# Design review: a minibinder against a phosphatase-like domain

The starting design is an 81-residue minibinder modelled against a beta-lactamase hydrolase-like protein phosphatase-like domain-containing protein from Alphaproteobacteria.

Target sequence: MDLRKLHPGLSVSGQIKPADLSAIKEAGFRTIICNRPDQEEPGQPTYAEIEKTAKSLGLETVYQPITPGVISMQDVEDFASNCARQPAPVLAYCRTGARSETLWSMVKQ

Starting design: GVRIEMIEKSNSPEAEKNSEEIAERLKRALVEEPFQTVVARWGGFDVVVKSERGRNSIDVSIVLKDKKGREYPFEFRLILQ

This is the structural model for those sequences.
Amino acid sequence: MDLRKLHPGLSVSGQIKPADLSAIKEAGFRTIICNRPDQEEPGQPTYAEIEKTAKSLGLETVYQPITPGVISMQDVEDFASNCARQPAPVLAYCRTGARSETLWSMVKQ
Amino acid sequence: GVRIEMIEKSNSPEAEKNSEEIAERLKRALVEEPFQTVVARWGGFDVVVKSERGRNSIDVSIVLKDKKGREYPFEFRLILQ
Repeated sequence: MDLRKLHPGLSVSGQIKPADLSAIKEAGFRTIICNRPDQEEPGQPTYAEIEKTAKSLGLETVYQPITPGVISMQDVEDFASNCARQPAPVLAYCRTGARSETLWSMVKQ
Repeated sequence: GVRIEMIEKSNSPEAEKNSEEIAERLKRALVEEPFQTVVARWGGFDVVVKSERGRNSIDVSIVLKDKKGREYPFEFRLILQ
């Protein structure tokens, strides 16, 4: 699991697995944001599978799927709102972390 | 690492500084998953970023638009080293 910290309250990563969530909790994260649409690749854990395990560990979860190709101003505003409304620190993930990182990079400007 | 080269620029120091900050901030993300278009706000500008994969680089177009509707286009090349 390759985490990159972009801000004290926000890290990004590529796809996580249910088995990663205990370590994510132990690292101090409180919220998981999924920026990856289900069914992008064979064998991809669904958001529901991640959500189930995350909730069992007391983590908050948000589903904000971002389809590759276009990130709109609305997507950036929604991401900022999700981050602001959820307990920090937040881990946001997509396939590689790139979509999540793009969203964060364009917030607050 | 990733090296950024500005290939074309507009004659506006403020827009140029903002375009360089955007390119620097996005460079890792664009190398990992080039997006065709990102639309956002930055430093008082409306911003459109477009990227596509070239042979050994990622070509990035950043157009900044101020509140008066003036556009400041920049083109960058992200070079993998």

All structures and mutation effects here are computed rather than measured.

The binder's strand 2 pairs with a target loop, forming backbone hydrogen bonds from Q36, T37 and V39 to the target's G69, I71 and M73. Alongside it, binder helix 1 lays R25, L26 and A29 against the target helix spanning A98 to M106. The binder's R28 forms a salt bridge with target E101, its E33 with target R95 and R99, and its R41 with target E77.

## 1. D46E

Variant D46E has higher predicted target affinity than the starting design. On binder strand 3, aspartate only grazes the target's M73, whereas glutamate packs against it, probably because of its extra methylene. This variant becomes the current lead.

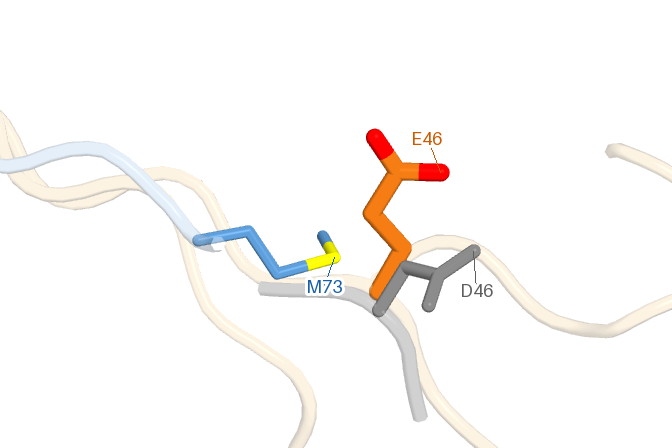
D46E beside target M73, with the old side chain gray, the new one orange and the target blue. Dashes in these pictures mark polar contacts in a single prediction; the text follows the consensus of the predictions, so the two can differ.

## 2. E20K and V39S

The outcome of E20K with V39S is a predicted gain in binding. Position 20, on binder helix 1, has no lasting target contact in either form. On strand 2, serine keeps the backbone bonds to target I71 and M73 and now rests against M73. Binder A40 also reaches target V76, while binder E33 loses its contacts with target T96 and A98.

A smaller side chain may let the strand settle closer, but neither mutation is tested alone. Both are carried forward.

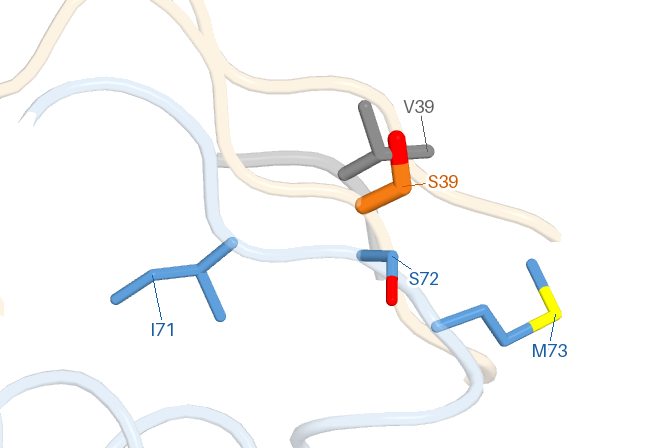
V39S with target I71, S72 and M73.

## 3. E33R and F35S

The E33R/F35S form is predicted to grip the target far less tightly than the current lead. In the lead, the binder's loop residue E33 pairs with target R95 and R99, and its F35, on strand 2, lies against target T102. The variant cannot be placed reliably. Repulsion between arginines is a plausible cause, though F35S may contribute. Neither is kept.

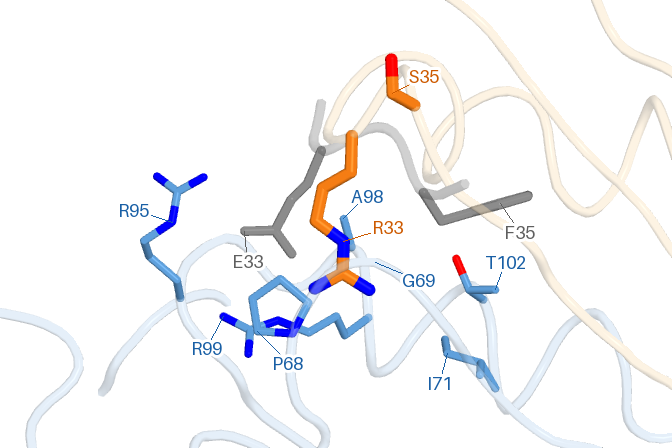
E33R and F35S laid onto the earlier design's pose, near target I71, R95, R99 and T102.

## 4. E46Y

Variant E46Y has a predicted affinity similar to the current lead's. Tyrosine packs against target M73 as glutamate does, suggesting that reach matters more than charge here. New contacts from binder L26 and V38 to target S105 and M106 bring no evident benefit, and E46 stays.

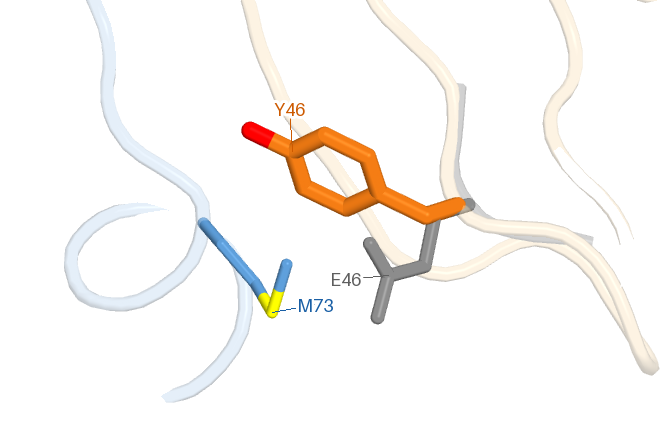
E46Y beside target M73.

## 5. R41I and V49W

The outcome of R41I with V49W is a large loss of predicted binding. In the lead, R41 on binder strand 2 lies against target M73 and pairs with target E77, while V49 on strand 3 just brushes target M106. No dependable bound arrangement emerges for the variant. The missing charge or the bulk of tryptophan could be responsible, and both mutations are dropped.

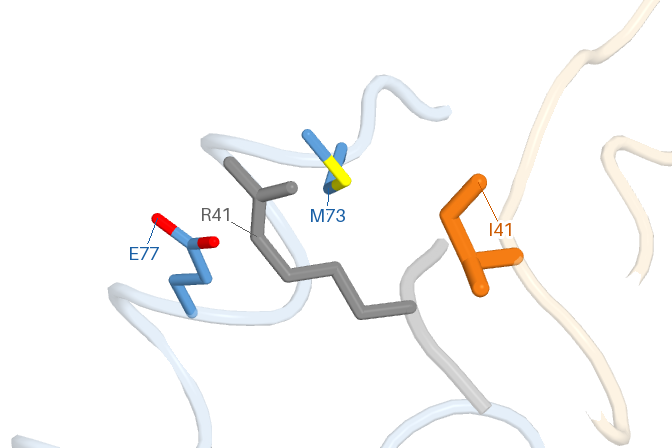
R41I with target M73 and E77.

## 6. F35N and S39P

The F35N/S39P form is expected to hold the target much more loosely. Asparagine gives up the packing against target T102 and only skims target G69. Proline touches target I71, S72 and M73, but serine's backbone hydrogen bonds are gone. Proline has no amide hydrogen to donate, so disrupted strand pairing is a likely cause, although it is not isolated. The lead is unchanged.

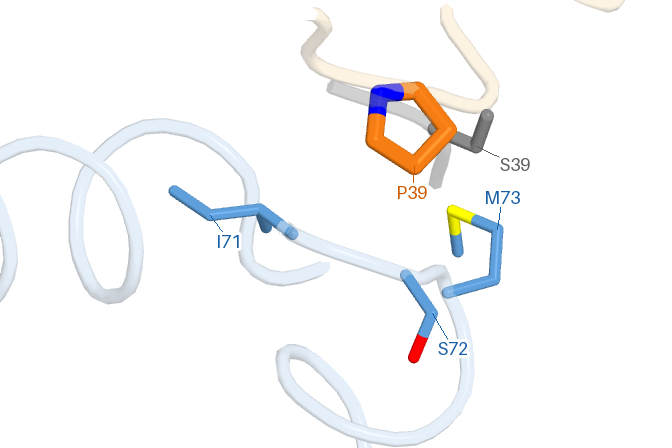
S39P with target I71, S72 and M73.

## 7. R25Y and E33Y

Variant R25Y/E33Y has far lower predicted affinity. On binder helix 1, Y25 loses arginine's hydrogen bonds to target S105 and hardly meets that residue. Binder Y33 trades the salt bridges to target R95 and R99 for packing against target P68. Aromatic rings appear to be poor substitutes for these polar contacts, and neither is retained.

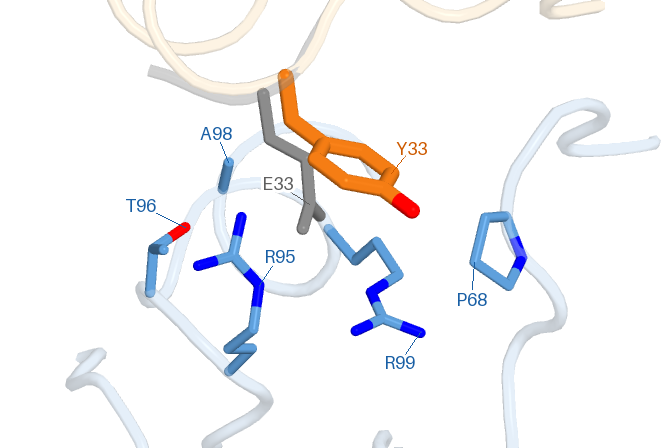
E33Y near target P68, R95, T96 and R99.

## 8. R25M

The outcome of R25M is a loss of predicted binding. Methionine still rests on target S105, but the hydrogen bonds to it disappear. Binder I22 and A40 also lose their packing against target M106 and V76. Arginine seems to offer polar contacts that a long nonpolar chain cannot replace, so R25 stays.

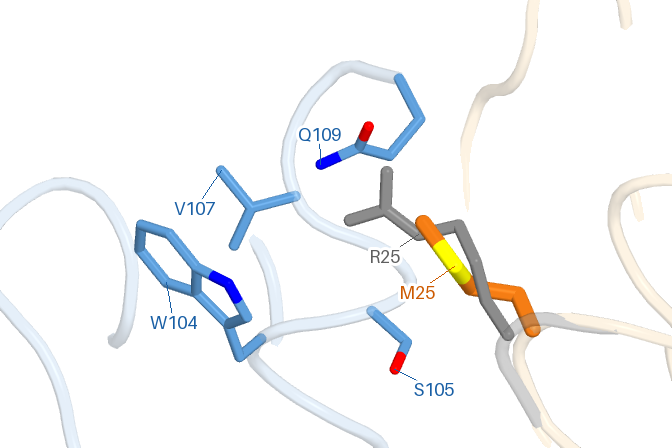
R25M with target W104, S105, V107 and Q109.

## 9. A29L

The A29L form is modelled to grip the target far less tightly. Alanine on binder helix 1 sits against target A98 and E101, and leucine additionally reaches T102. However, binder I22 and L26 lose packing against target M106 and T102, and the backbone of binder R25 loses its bond to target S105. The larger side chain probably wedges the helices apart. A29 is retained.

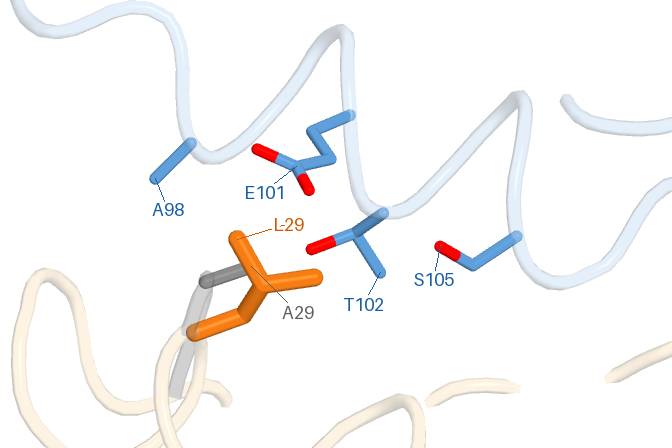
A29L with target A98, E101, T102 and S105.

## 10. E21Q and A40F

Variant E21Q/A40F has much lower computed affinity. In the lead, E21 on binder helix 1 makes no persistent contact, while A40 on strand 2 nestles against target V76 and M106. The variant has no trustworthy placement. Phenylalanine may overfill alanine's space, though an effect of E21Q cannot be excluded. Both are discarded.

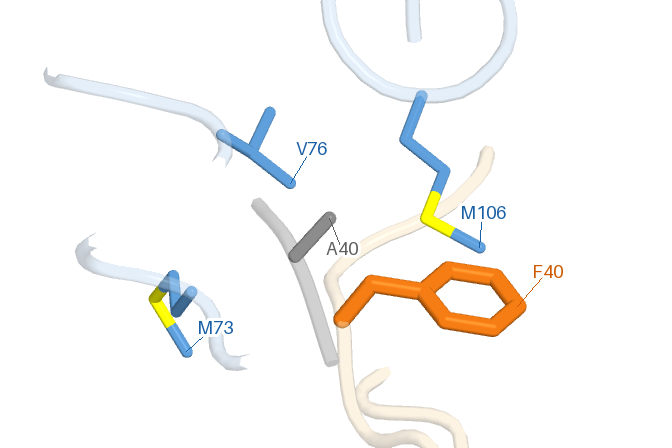
A40F with target M73, V76 and M106.

## 11. F35D

The outcome of F35D is a gain in predicted binding. Aspartate gives up phenylalanine's packing against target T102 and only grazes target G69, so its own contacts do not explain the result. Elsewhere, binder R25 gains a hydrogen bond to target Q109, and target T96 gains packing from binder E32 and a hydrogen bond from binder E33. The binder loses backbone bonds from R25 and Q36, along with its A40 contact to target V76.

The binder may be reseating, perhaps helped by extra negative charge near target R95 and R99. F35D joins D46E, E20K and V39S in the current lead.

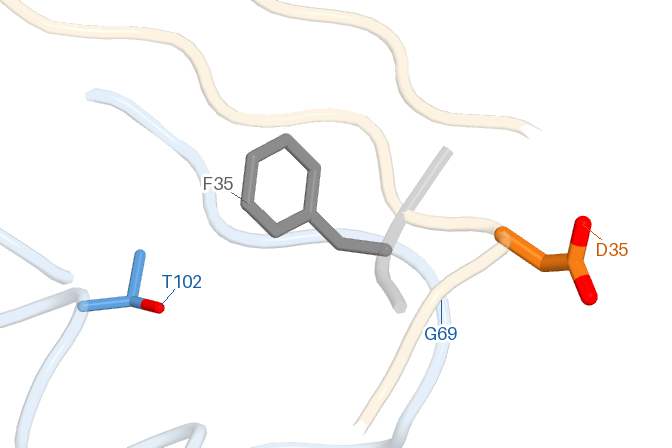
F35D with target G69 and T102.

## 12. A29W

The A29W form is predicted to hold the target far more weakly than the new lead. Alanine fits against target A98 and E101, whereas the tryptophan variant yields no credible complex. As with leucine, there seems to be too little room between the helices, and A29 stays.

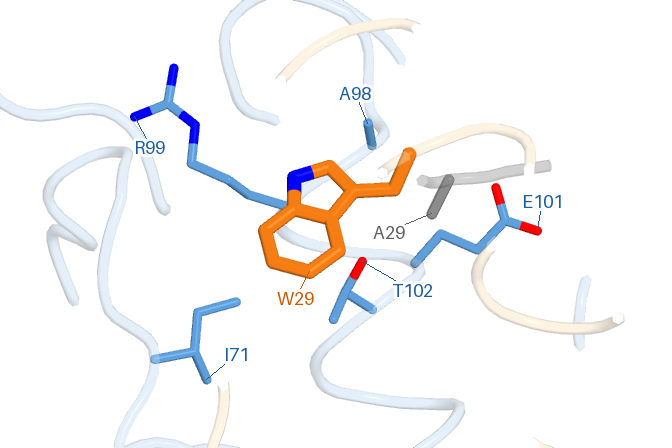
A29W near target I71, A98, E101 and T102.

## 13. R25Y and L26T

Variant R25Y/L26T has lower predicted affinity. Binder Y25 bonds to target S105 through its own backbone but lacks arginine's side-chain bonds to target S105 and Q109. Next along helix 1, leucine's packing against target T102 and M106 gives way to threonine's glancing contact with S105 and M106. Either loss could matter, and the lead stands.

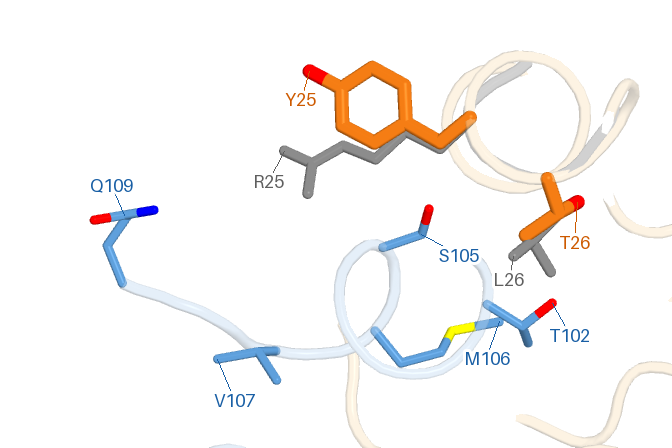
R25Y and L26T near target T102, S105, M106 and Q109.

## 14. V38F

The outcome of V38F is a large loss of modelled binding. On binder strand 2, phenylalanine keeps valine's contacts with target I71 and T102 and adds M106. Despite some gains nearby, binder I22, R25 and S39 lose their respective contacts with target M106, Q109 and S72. The ring probably crowds the interface and shifts its neighbours. V38 is kept.

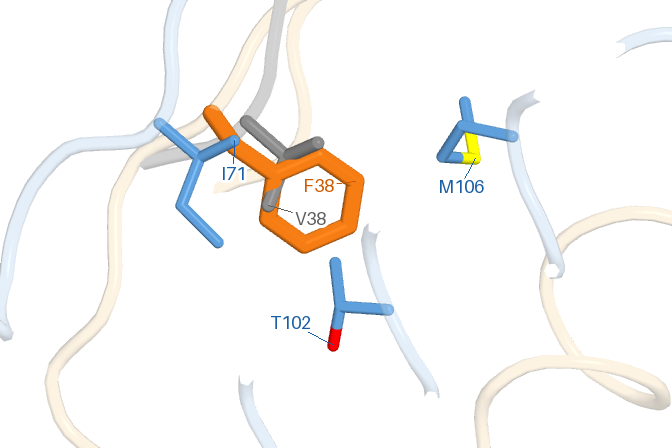
V38F with target I71, T102 and M106.

## 15. Q36M

The Q36M form is predicted to grip the target about as tightly as the current lead. On binder strand 2, methionine loses glutamine's hydrogen bond to the backbone of target G69, still packs there, and adds contact with target I71. The exchange appears roughly even, and Q36 remains.

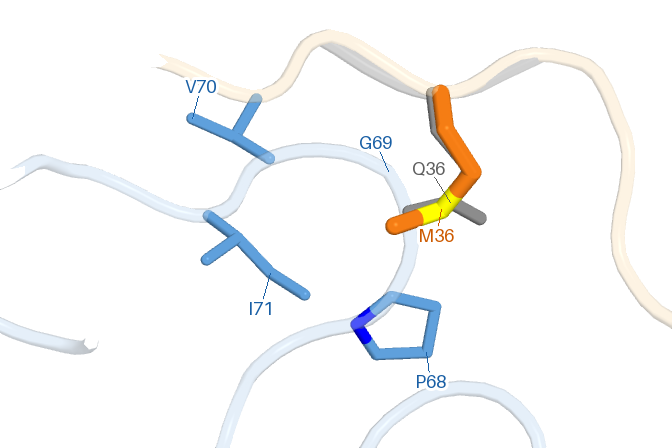
Q36M with target P68, G69, V70 and I71.

## 16. E33I and S39D

Variant E33I/S39D has far lower expected affinity. Isoleucine lies against target A98 and R99 but cannot make glutamate's salt bridge to R99 or hydrogen bond to T96. Binder D39 keeps serine's contacts, while binder R25, A29 and E32 lose some of theirs. This points toward E33I, although a cost from the new charge at position 39 remains possible. Neither is adopted.

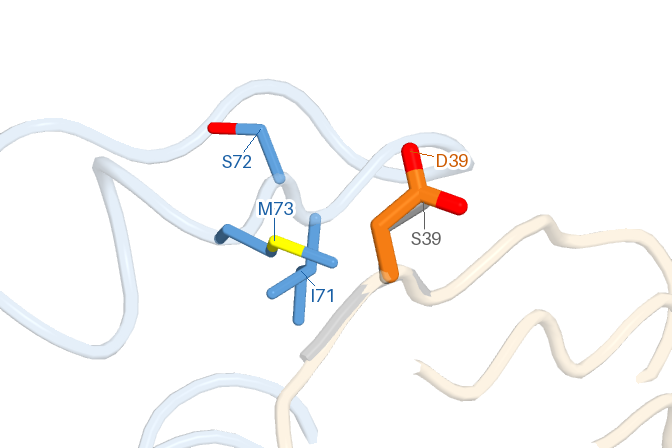
S39D with target I71, S72 and M73.

## The final design

The best design is variant 11, carrying E20K, F35D, V39S and D46E. Its predicted binding is far better than the starting design's, and its interface is modelled with confidence.

Final sequence: GVRIEMIEKSNSPEAEKNSKEIAERLKRALVEEPDQTVSARWGGFEVVVKSERGRNSIDVSIVLKDKKGREYPFEFRLILQ

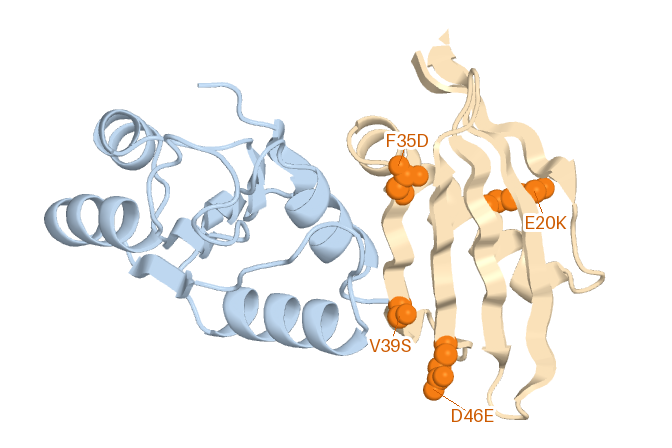
The final complex, with the target pale blue, the binder pale orange and the side chains that differ from the start as orange spheres.

## What this target wants from a binder

The predictions favor a strand that pairs with target G69, I71 and M73 through the backbone of binder positions 37 and 39, beside a closely seated helix whose I22 and L26 cover target M106. They favor compact side chains where the surfaces meet: alanine at binder position 29, valine at 38 and, less certainly, alanine at 40.

Around that core, they favor binder R25 for hydrogen bonds to target S105 and Q109, and binder E33 facing target T96 and R99. Every replacement of E33 fares much worse, though always alongside another mutation. Binder position 35 does better with aspartate than phenylalanine, position 46 suits a side chain long enough to reach target M73, and position 36 accepts glutamine or methionine. Support for binder K20, L26, S39 and R41 comes only from paired mutations.

The predictions argue against extra bulk in the core, proline in the pairing strand and removal of the polar anchors at binder positions 25 and 33. A larger side chain can touch more of this target and still weaken predicted binding.